# Substitutions in a minibinder against a DUF192 domain-containing protein

The target is a DUF192 domain-containing protein from Candidatus Komeilibacteria.

Target sequence: MLLLAVLVTACRQAPATITSVTVGLQTVRVTEARTLEEQAKGLAGVSELSWNQGMIFPFPDKSKRTFWMKGMKIPIDIIWIADDTVVGIERSAKVPSELVPDIALPRYTSPEPVNYVLEVRAGFADQFGILIGDAVSVR

Starting binder, 66 residues: QFLKNSTLKDDIQWLIELLIYLYKAIQKAKENGESIYGEKIKIIIEAIIEQIIETKEKIKKALEKQ

Nothing here was measured: every structure and outcome is a computed prediction.

## Trial 1: Phe2Leu, Leu18Thr, Tyr21Phe and Glu39Ala

With leucine in place of Phe2, threonine for Leu18, phenylalanine for Tyr21 and alanine for Glu39, the binder is predicted to bind far less tightly than the parent, meaning the best design so far.

In the parent, Phe2 on the binder's opening strand nestles among the target's Leu36, Gln39, Phe59, Arg65 and Phe67. Leu18 and Tyr21, on the first helix, both touch target Ile103, while Glu39, on the second, meets target Leu99. The variant cannot be placed reliably, and no single substitution can be blamed.

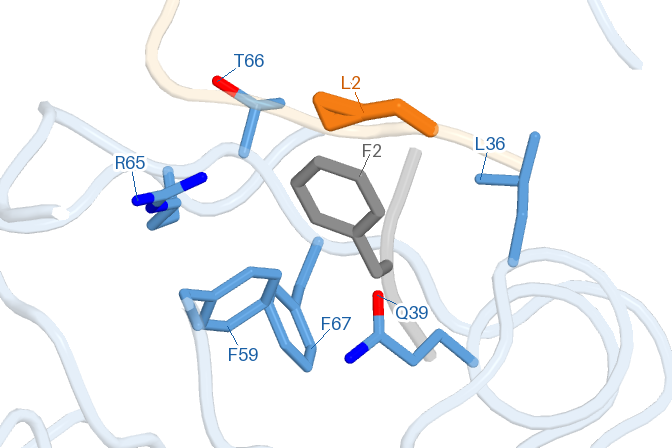
Phe2Leu, overlaid on the parent's pose near target Gln39, Phe59 and Phe67, with the old side chain gray, the new one orange and target residues blue. Each close-up shows one of several predicted models, with close polar atoms joined by dashes; the text counts only contacts that most of the models share.

## Trial 2: Phe2Gln, Leu3Ser, Leu18Phe and Ile44Leu

Swapping in glutamine for Phe2, serine for Leu3, phenylalanine for Leu18 and leucine for Ile44 is expected to leave a much weaker binder. Leu3 normally lies against the target's Thr66, Trp68 and Arg107, whereas Ile44 has no consistent contact. Making two hydrophobic strand residues polar may be costly, but no dependable pose emerges to show it.

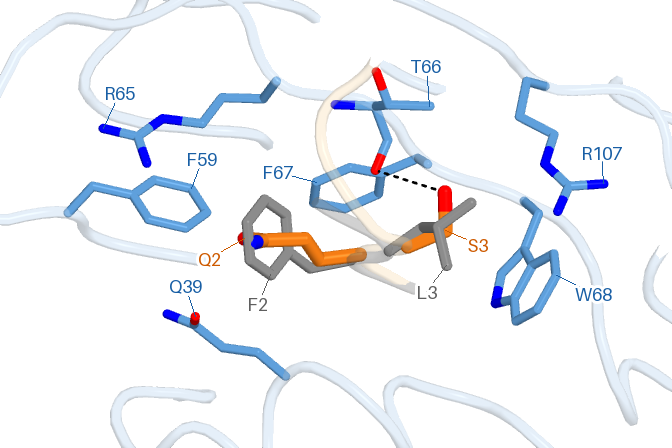
Phe2Gln and Leu3Ser near target Phe59, Phe67, Trp68 and Arg107.

## Trial 3: Glu17Leu

Checked in silico, leucine in place of Glu17 looks like a major downgrade. This first-helix glutamate only grazes target Ile103, and the variant's position is uncertain. The contacts do not explain so large an effect.

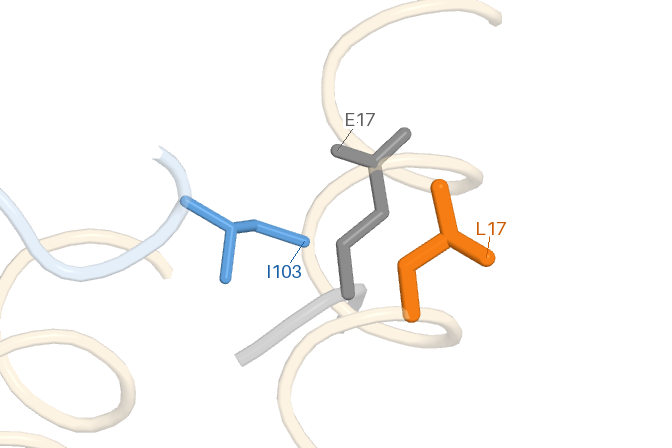
Glu17Leu beside target Ile103.

## Trial 4: Lys40Met

With methionine in place of Lys40, predicted binding is reduced. The second-helix lysine just brushes target Leu99. Methionine might seem a good partner for leucine, but the model finds no convincing arrangement, and the cause is unclear.

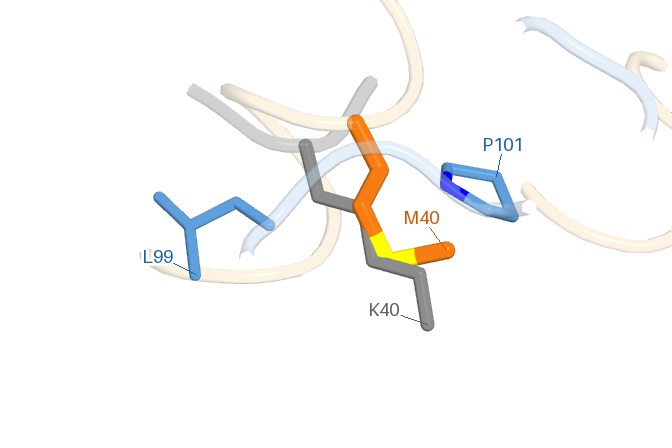
Lys40Met near target Leu99 and Pro101.

## Trial 5: Phe2Thr

For the variant with threonine in place of Phe2, computed affinity declines steeply. No trustworthy pose results. A small, polar side chain probably cannot fill the space that the ring occupies beside the target's Phe59 and Phe67.

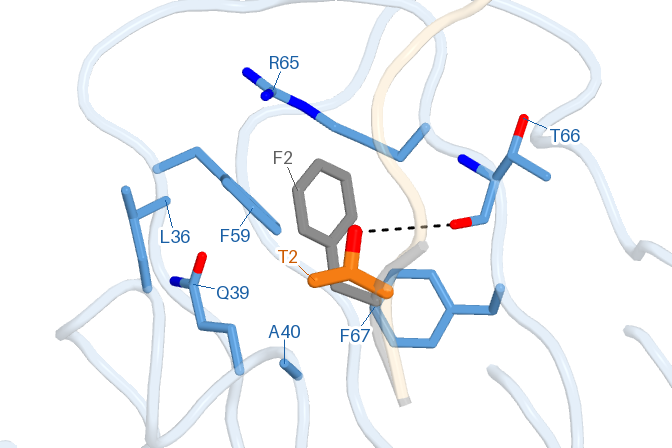
Phe2Thr among target Leu36, Gln39, Phe59, Arg65 and Phe67.

## Trial 6: Leu3His, Lys4Thr, Leu18Arg and Glu39Met

The variant with histidine in place of Leu3, threonine for Lys4, arginine for Leu18 and methionine for Glu39 is predicted to bind far less tightly.

The parent's Leu3 and Lys4 form backbone hydrogen bonds with target Thr66, pairing strand with strand, and Leu18 rests on the target's Ile103 and Ala104. Polar replacements for both leucines could spoil hydrophobic contact, though the unresolved pose leaves that a guess.

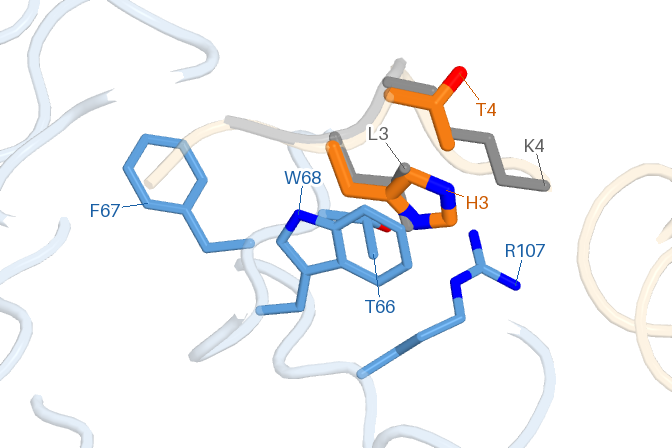
Leu3His and Lys4Thr near target Thr66, Trp68 and Arg107.

## Trial 7: Leu3Ser

Swapping in serine for Leu3 alone should, by the model, leave a much weaker binder. Its placement is again unreliable. Serine can make the same backbone bond, so the likely loss is leucine's bulk against target Trp68 and its neighbours.

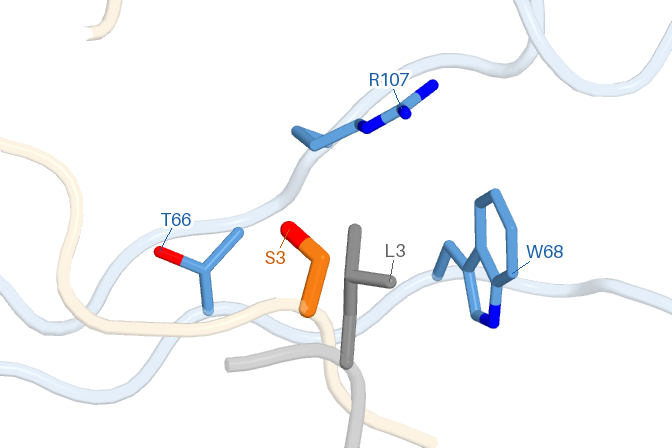
Leu3Ser beside target Thr66, Trp68 and Arg107.

## Trial 8: Gln1Glu, Leu3Trp, Asn5Pro and Tyr21His

In silico, glutamate in place of Gln1, tryptophan for Leu3, proline for Asn5 and histidine for Tyr21 look like a severe downgrade.

The parent's Gln1 hydrogen-bonds to the target backbone at Ala40, Lys41 and Lys70, and Asn5 bonds to target Arg65. Glutamate lacks glutamine's hydrogen-donating amide, and proline suits strands poorly. Either could matter, as could the other substitutions, but there is no credible pose to inspect.

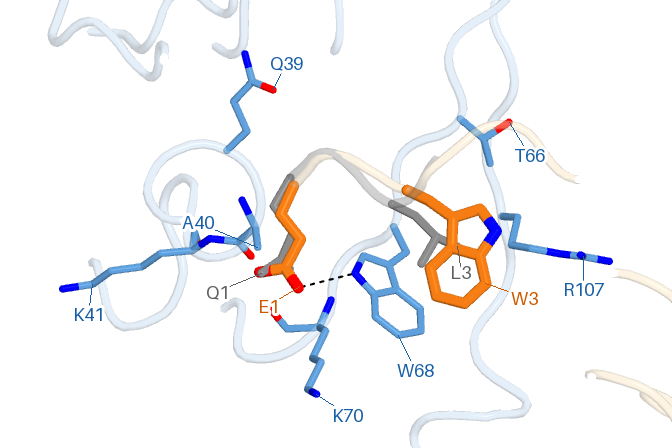
Gln1Glu and Leu3Trp near target Ala40, Lys41, Trp68 and Lys70.

## Trial 9: Phe2Tyr

With tyrosine in place of Phe2, modelled binding is reduced, though less drastically than with threonine. The pose is uncertain. Keeping the ring may help, while the added hydroxyl may fit poorly near the target's Phe59 and Phe67.

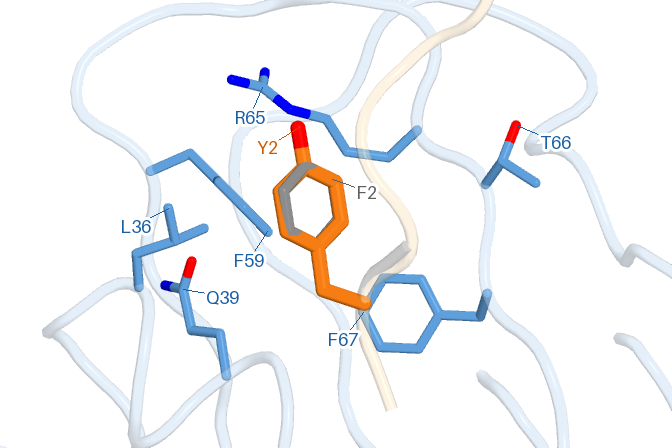
Phe2Tyr among target Leu36, Phe59, Arg65 and Phe67.

## Trial 10: Ser6Asn

For asparagine in place of Ser6, predicted affinity declines. Ser6, in the loop after the strand, lies against target Lys64 and pairs with it backbone to backbone. Asparagine instead bonds to that backbone through its side chain. The bonds from binder Lys4 to target Thr66 and binder Asn5 to target Arg65 also vanish, suggesting a frayed strand end.

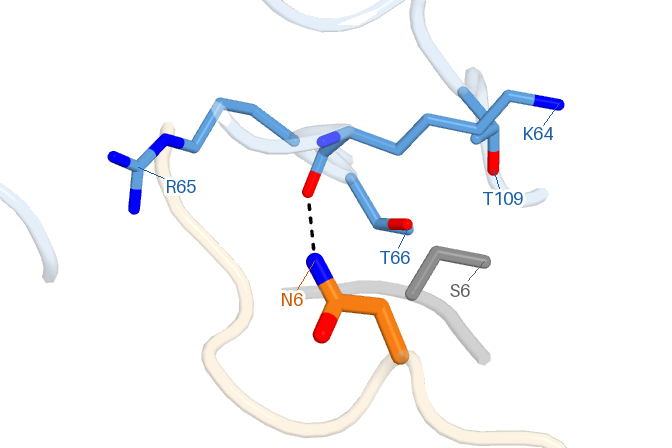
Ser6Asn near target Lys64, Arg65 and Thr66.

## Trial 11: Leu18Met

The variant with methionine in place of Leu18 is predicted to bind less tightly. Branched leucine may fit the target's Ile103 and Ala104 better than a flexible chain does, although the variant's pose is too doubtful to confirm this.

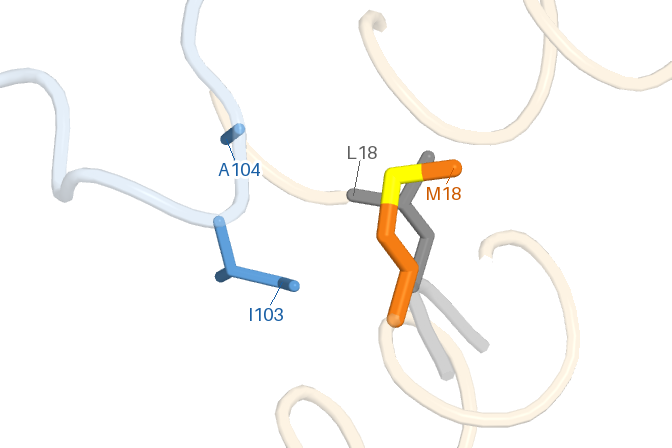
Leu18Met beside target Ile103 and Ala104.

## Trial 12: Trp14Arg

Swapping in arginine for Trp14 is expected to leave a roughly equally good binder. Like tryptophan, arginine hydrogen-bonds from the first helix to the backbone of target Ile103 and lies against Ile103 and Arg107.

It also puts a positive charge near target Arg107, and the same Lys4 and Asn5 bonds disappear as in trial 10. A new contact between binder Glu17 and target Ile103 may partly compensate.

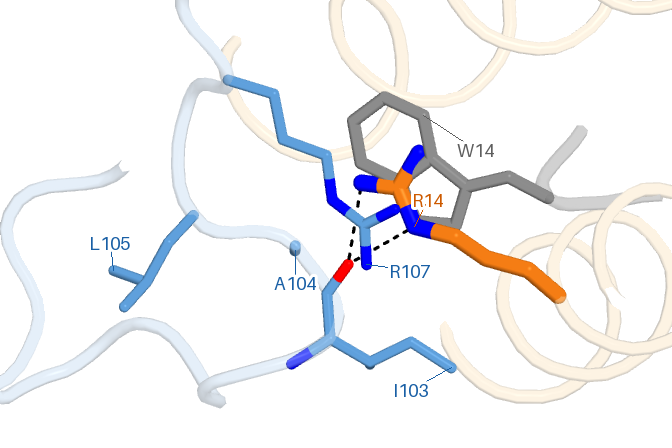
Trp14Arg near target Ile103 and Arg107.

## Trial 13: Glu17Asp

Checked computationally, aspartate in place of Glu17 looks like an upgrade, and this variant becomes the parent. The shorter acid still only skims target Ile103. Elsewhere, binder Ser6 gains a hydrogen bond to target Thr66, while binder Gln1 loses its bond to target Lys41. These shifts offer no clear explanation.

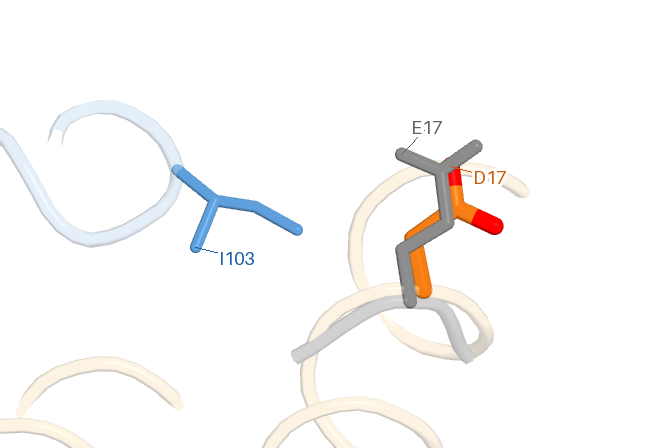
Glu17Asp beside target Ile103.

## Trial 14: Asn5Glu, Ser6Gln, Tyr21Phe and Ile43Leu

With glutamate in place of Asn5, glutamine for Ser6, phenylalanine for Tyr21 and leucine for Ile43, predicted binding is reduced.

Glu5 turns the hydrogen bond with target Arg65 into a salt bridge, but sits near the target's negatively charged Asp61. Gln6 keeps serine's hydrogen bonds, shifting its side-chain contact from target Lys64 to Thr66 and Thr109. Phe21 and Leu43 retain their predecessors' partners. Charge repulsion is one possible cause, though nothing isolates it.

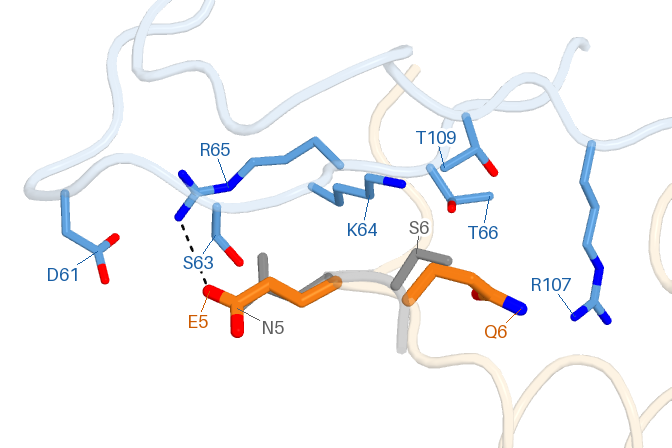
Ser6Gln and Asn5Glu near target Asp61, Arg65, Thr66 and Thr109.

## Trial 15: Trp14Tyr

For tyrosine in place of Trp14, computed affinity improves greatly, and the substitution joins Asp17 in the parent.

Tyrosine keeps the hydrogen bond to the backbone of target Ile103 and the contact with target Arg107. It also hydrogen-bonds to Arg107 and rests on Ile103, which tryptophan had stopped doing after trial 13. A ring bearing a hydroxyl seems well suited to this mixed surface.

The second helix adjusts too: binder Lys40, Ile44 and Ala47 gain contact with target Leu99, Pro101 and Val100, respectively. Meanwhile, binder Ser6 loses target Thr66, Leu18 loses Ala104, and Ile43 loses Val100.

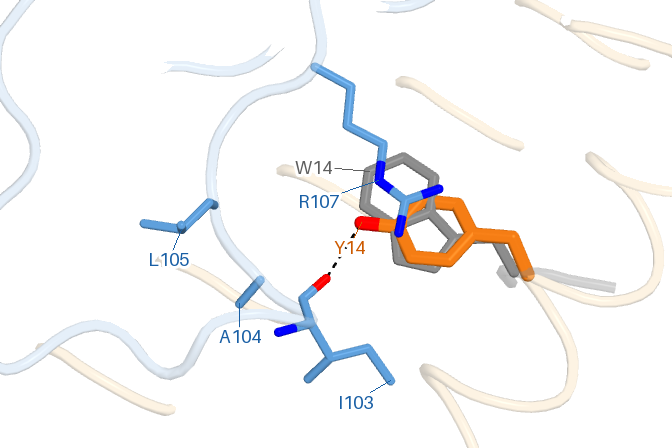
Trp14Tyr near target Ile103 and Arg107.

## Trial 16: Phe2Leu

The variant with leucine in place of Phe2 is predicted to bind less tightly than the new parent. Leucine still touches the target's Gln39, Phe59 and Phe67, but misses Arg65. Binder Lys4 loses its backbone bond to target Thr66, and binder Asn5 switches from target Arg65 to Ser63. Together with the threonine and tyrosine results, this suggests a site that prefers a full-sized, nonpolar ring.

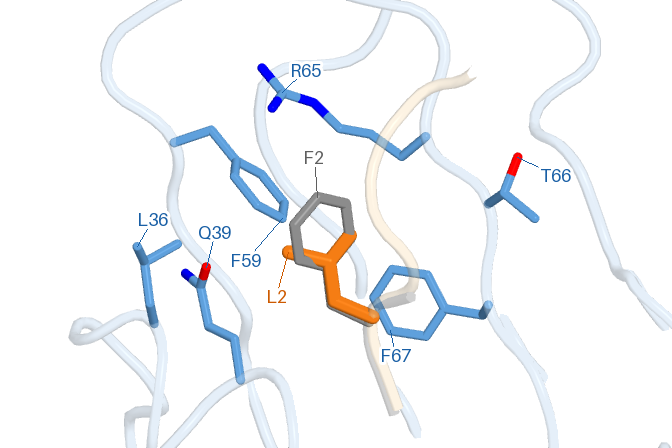
Phe2Leu among target Gln39, Phe59, Arg65 and Phe67.

## Trial 17: Lys4Leu

Swapping in leucine for Lys4 is expected to leave a weaker binder. It removes a positive charge near target Arg107 and reaches target Leu36, but the backbone bond to target Thr66 goes. Binder Ser6 also lets go of target Lys64, and binder Asn5 trades target Arg65 for Ser63. The lost strand pairing probably outweighs the gains.

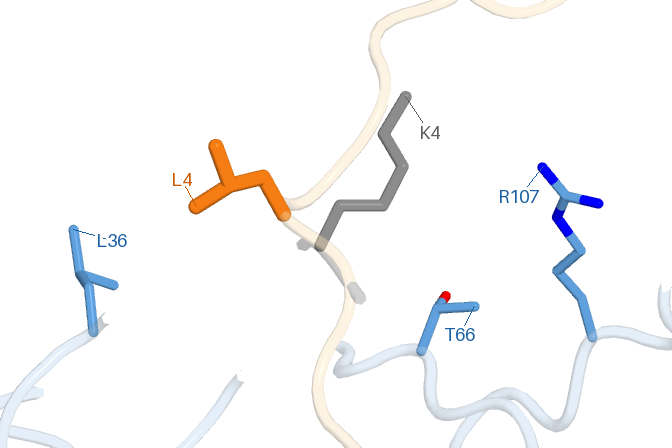
Lys4Leu near target Leu36, Thr66 and Arg107.

## Trial 18: Lys4Gly, Asp10Thr, Tyr21Phe and Gly38Glu

In silico, glycine in place of Lys4, threonine for Asp10, phenylalanine for Tyr21 and glutamate for Gly38 look like an upgrade, and all are kept.

Glycine removes the charge near target Arg107 and, unlike leucine, preserves the backbone bond to target Thr66. Phe21 touches the target's Pro101 and Ile103 just as tyrosine did. Binder positions 10 and 38 make no consistent contact before or after. Relieving repulsion without disturbing the strand is a plausible explanation, but the credit cannot be divided.

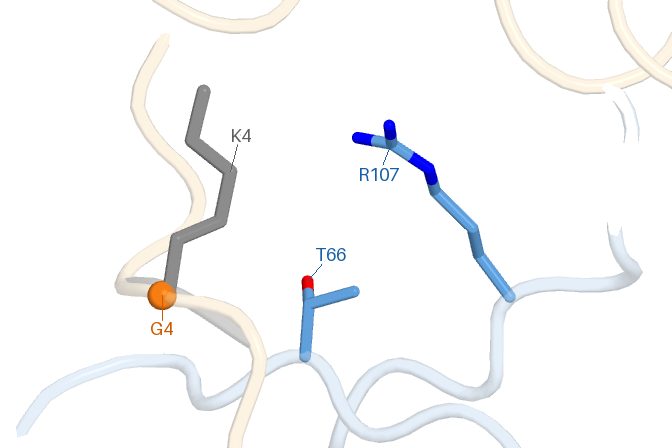
Lys4Gly near target Thr66 and Arg107.

## The final design

The best design overall carries Gly4, Thr10, Tyr14, Asp17, Phe21 and Glu38. It has a confidently modelled interface and is predicted to bind far better than the starting binder.

Final sequence: QFLGNSTLKTDIQYLIDLLIFLYKAIQKAKENGESIYEEKIKIIIEAIIEQIIETKEKIKKALEKQ

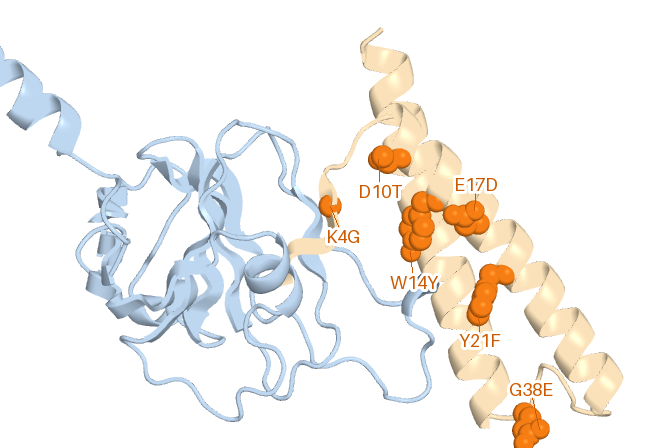
The final complex, with the target pale blue, the binder pale orange and side chains that differ from the start as orange spheres.

## What this target wants

The predictions favor a binder strand that pairs with the target's backbone at Lys64, Thr66 and Trp68. Along that strand, they favor phenylalanine at position 2, leucine at 3 and a small serine at 6. Gln1 and Asn5 supply hydrogen bonds, though neither was varied alone. Position 4 seems best uncharged, provided its backbone pairing survives.

On the binder's helices, the clearest preference is tyrosine at 14, engaging the target's Ile103 and Arg107. Aspartate is favored at 17, for unclear reasons. Leu18, an aromatic ring at 21, and Lys40, Ile43, Ile44 and Ala47 cover the target's hydrophobic stretch from Leu99 to Ile103. Binder Gln51 reaches target Ala104 and Leu105, and binder Lys58 bonds to target Thr109.

The predictions argue against shrinking binder residues 2 and 3 or making them more polar, and against loosening the strand. Extra hydrophobicity is no safe bet either: leucine at 4 or 17 and methionine at 40 all lower predicted binding.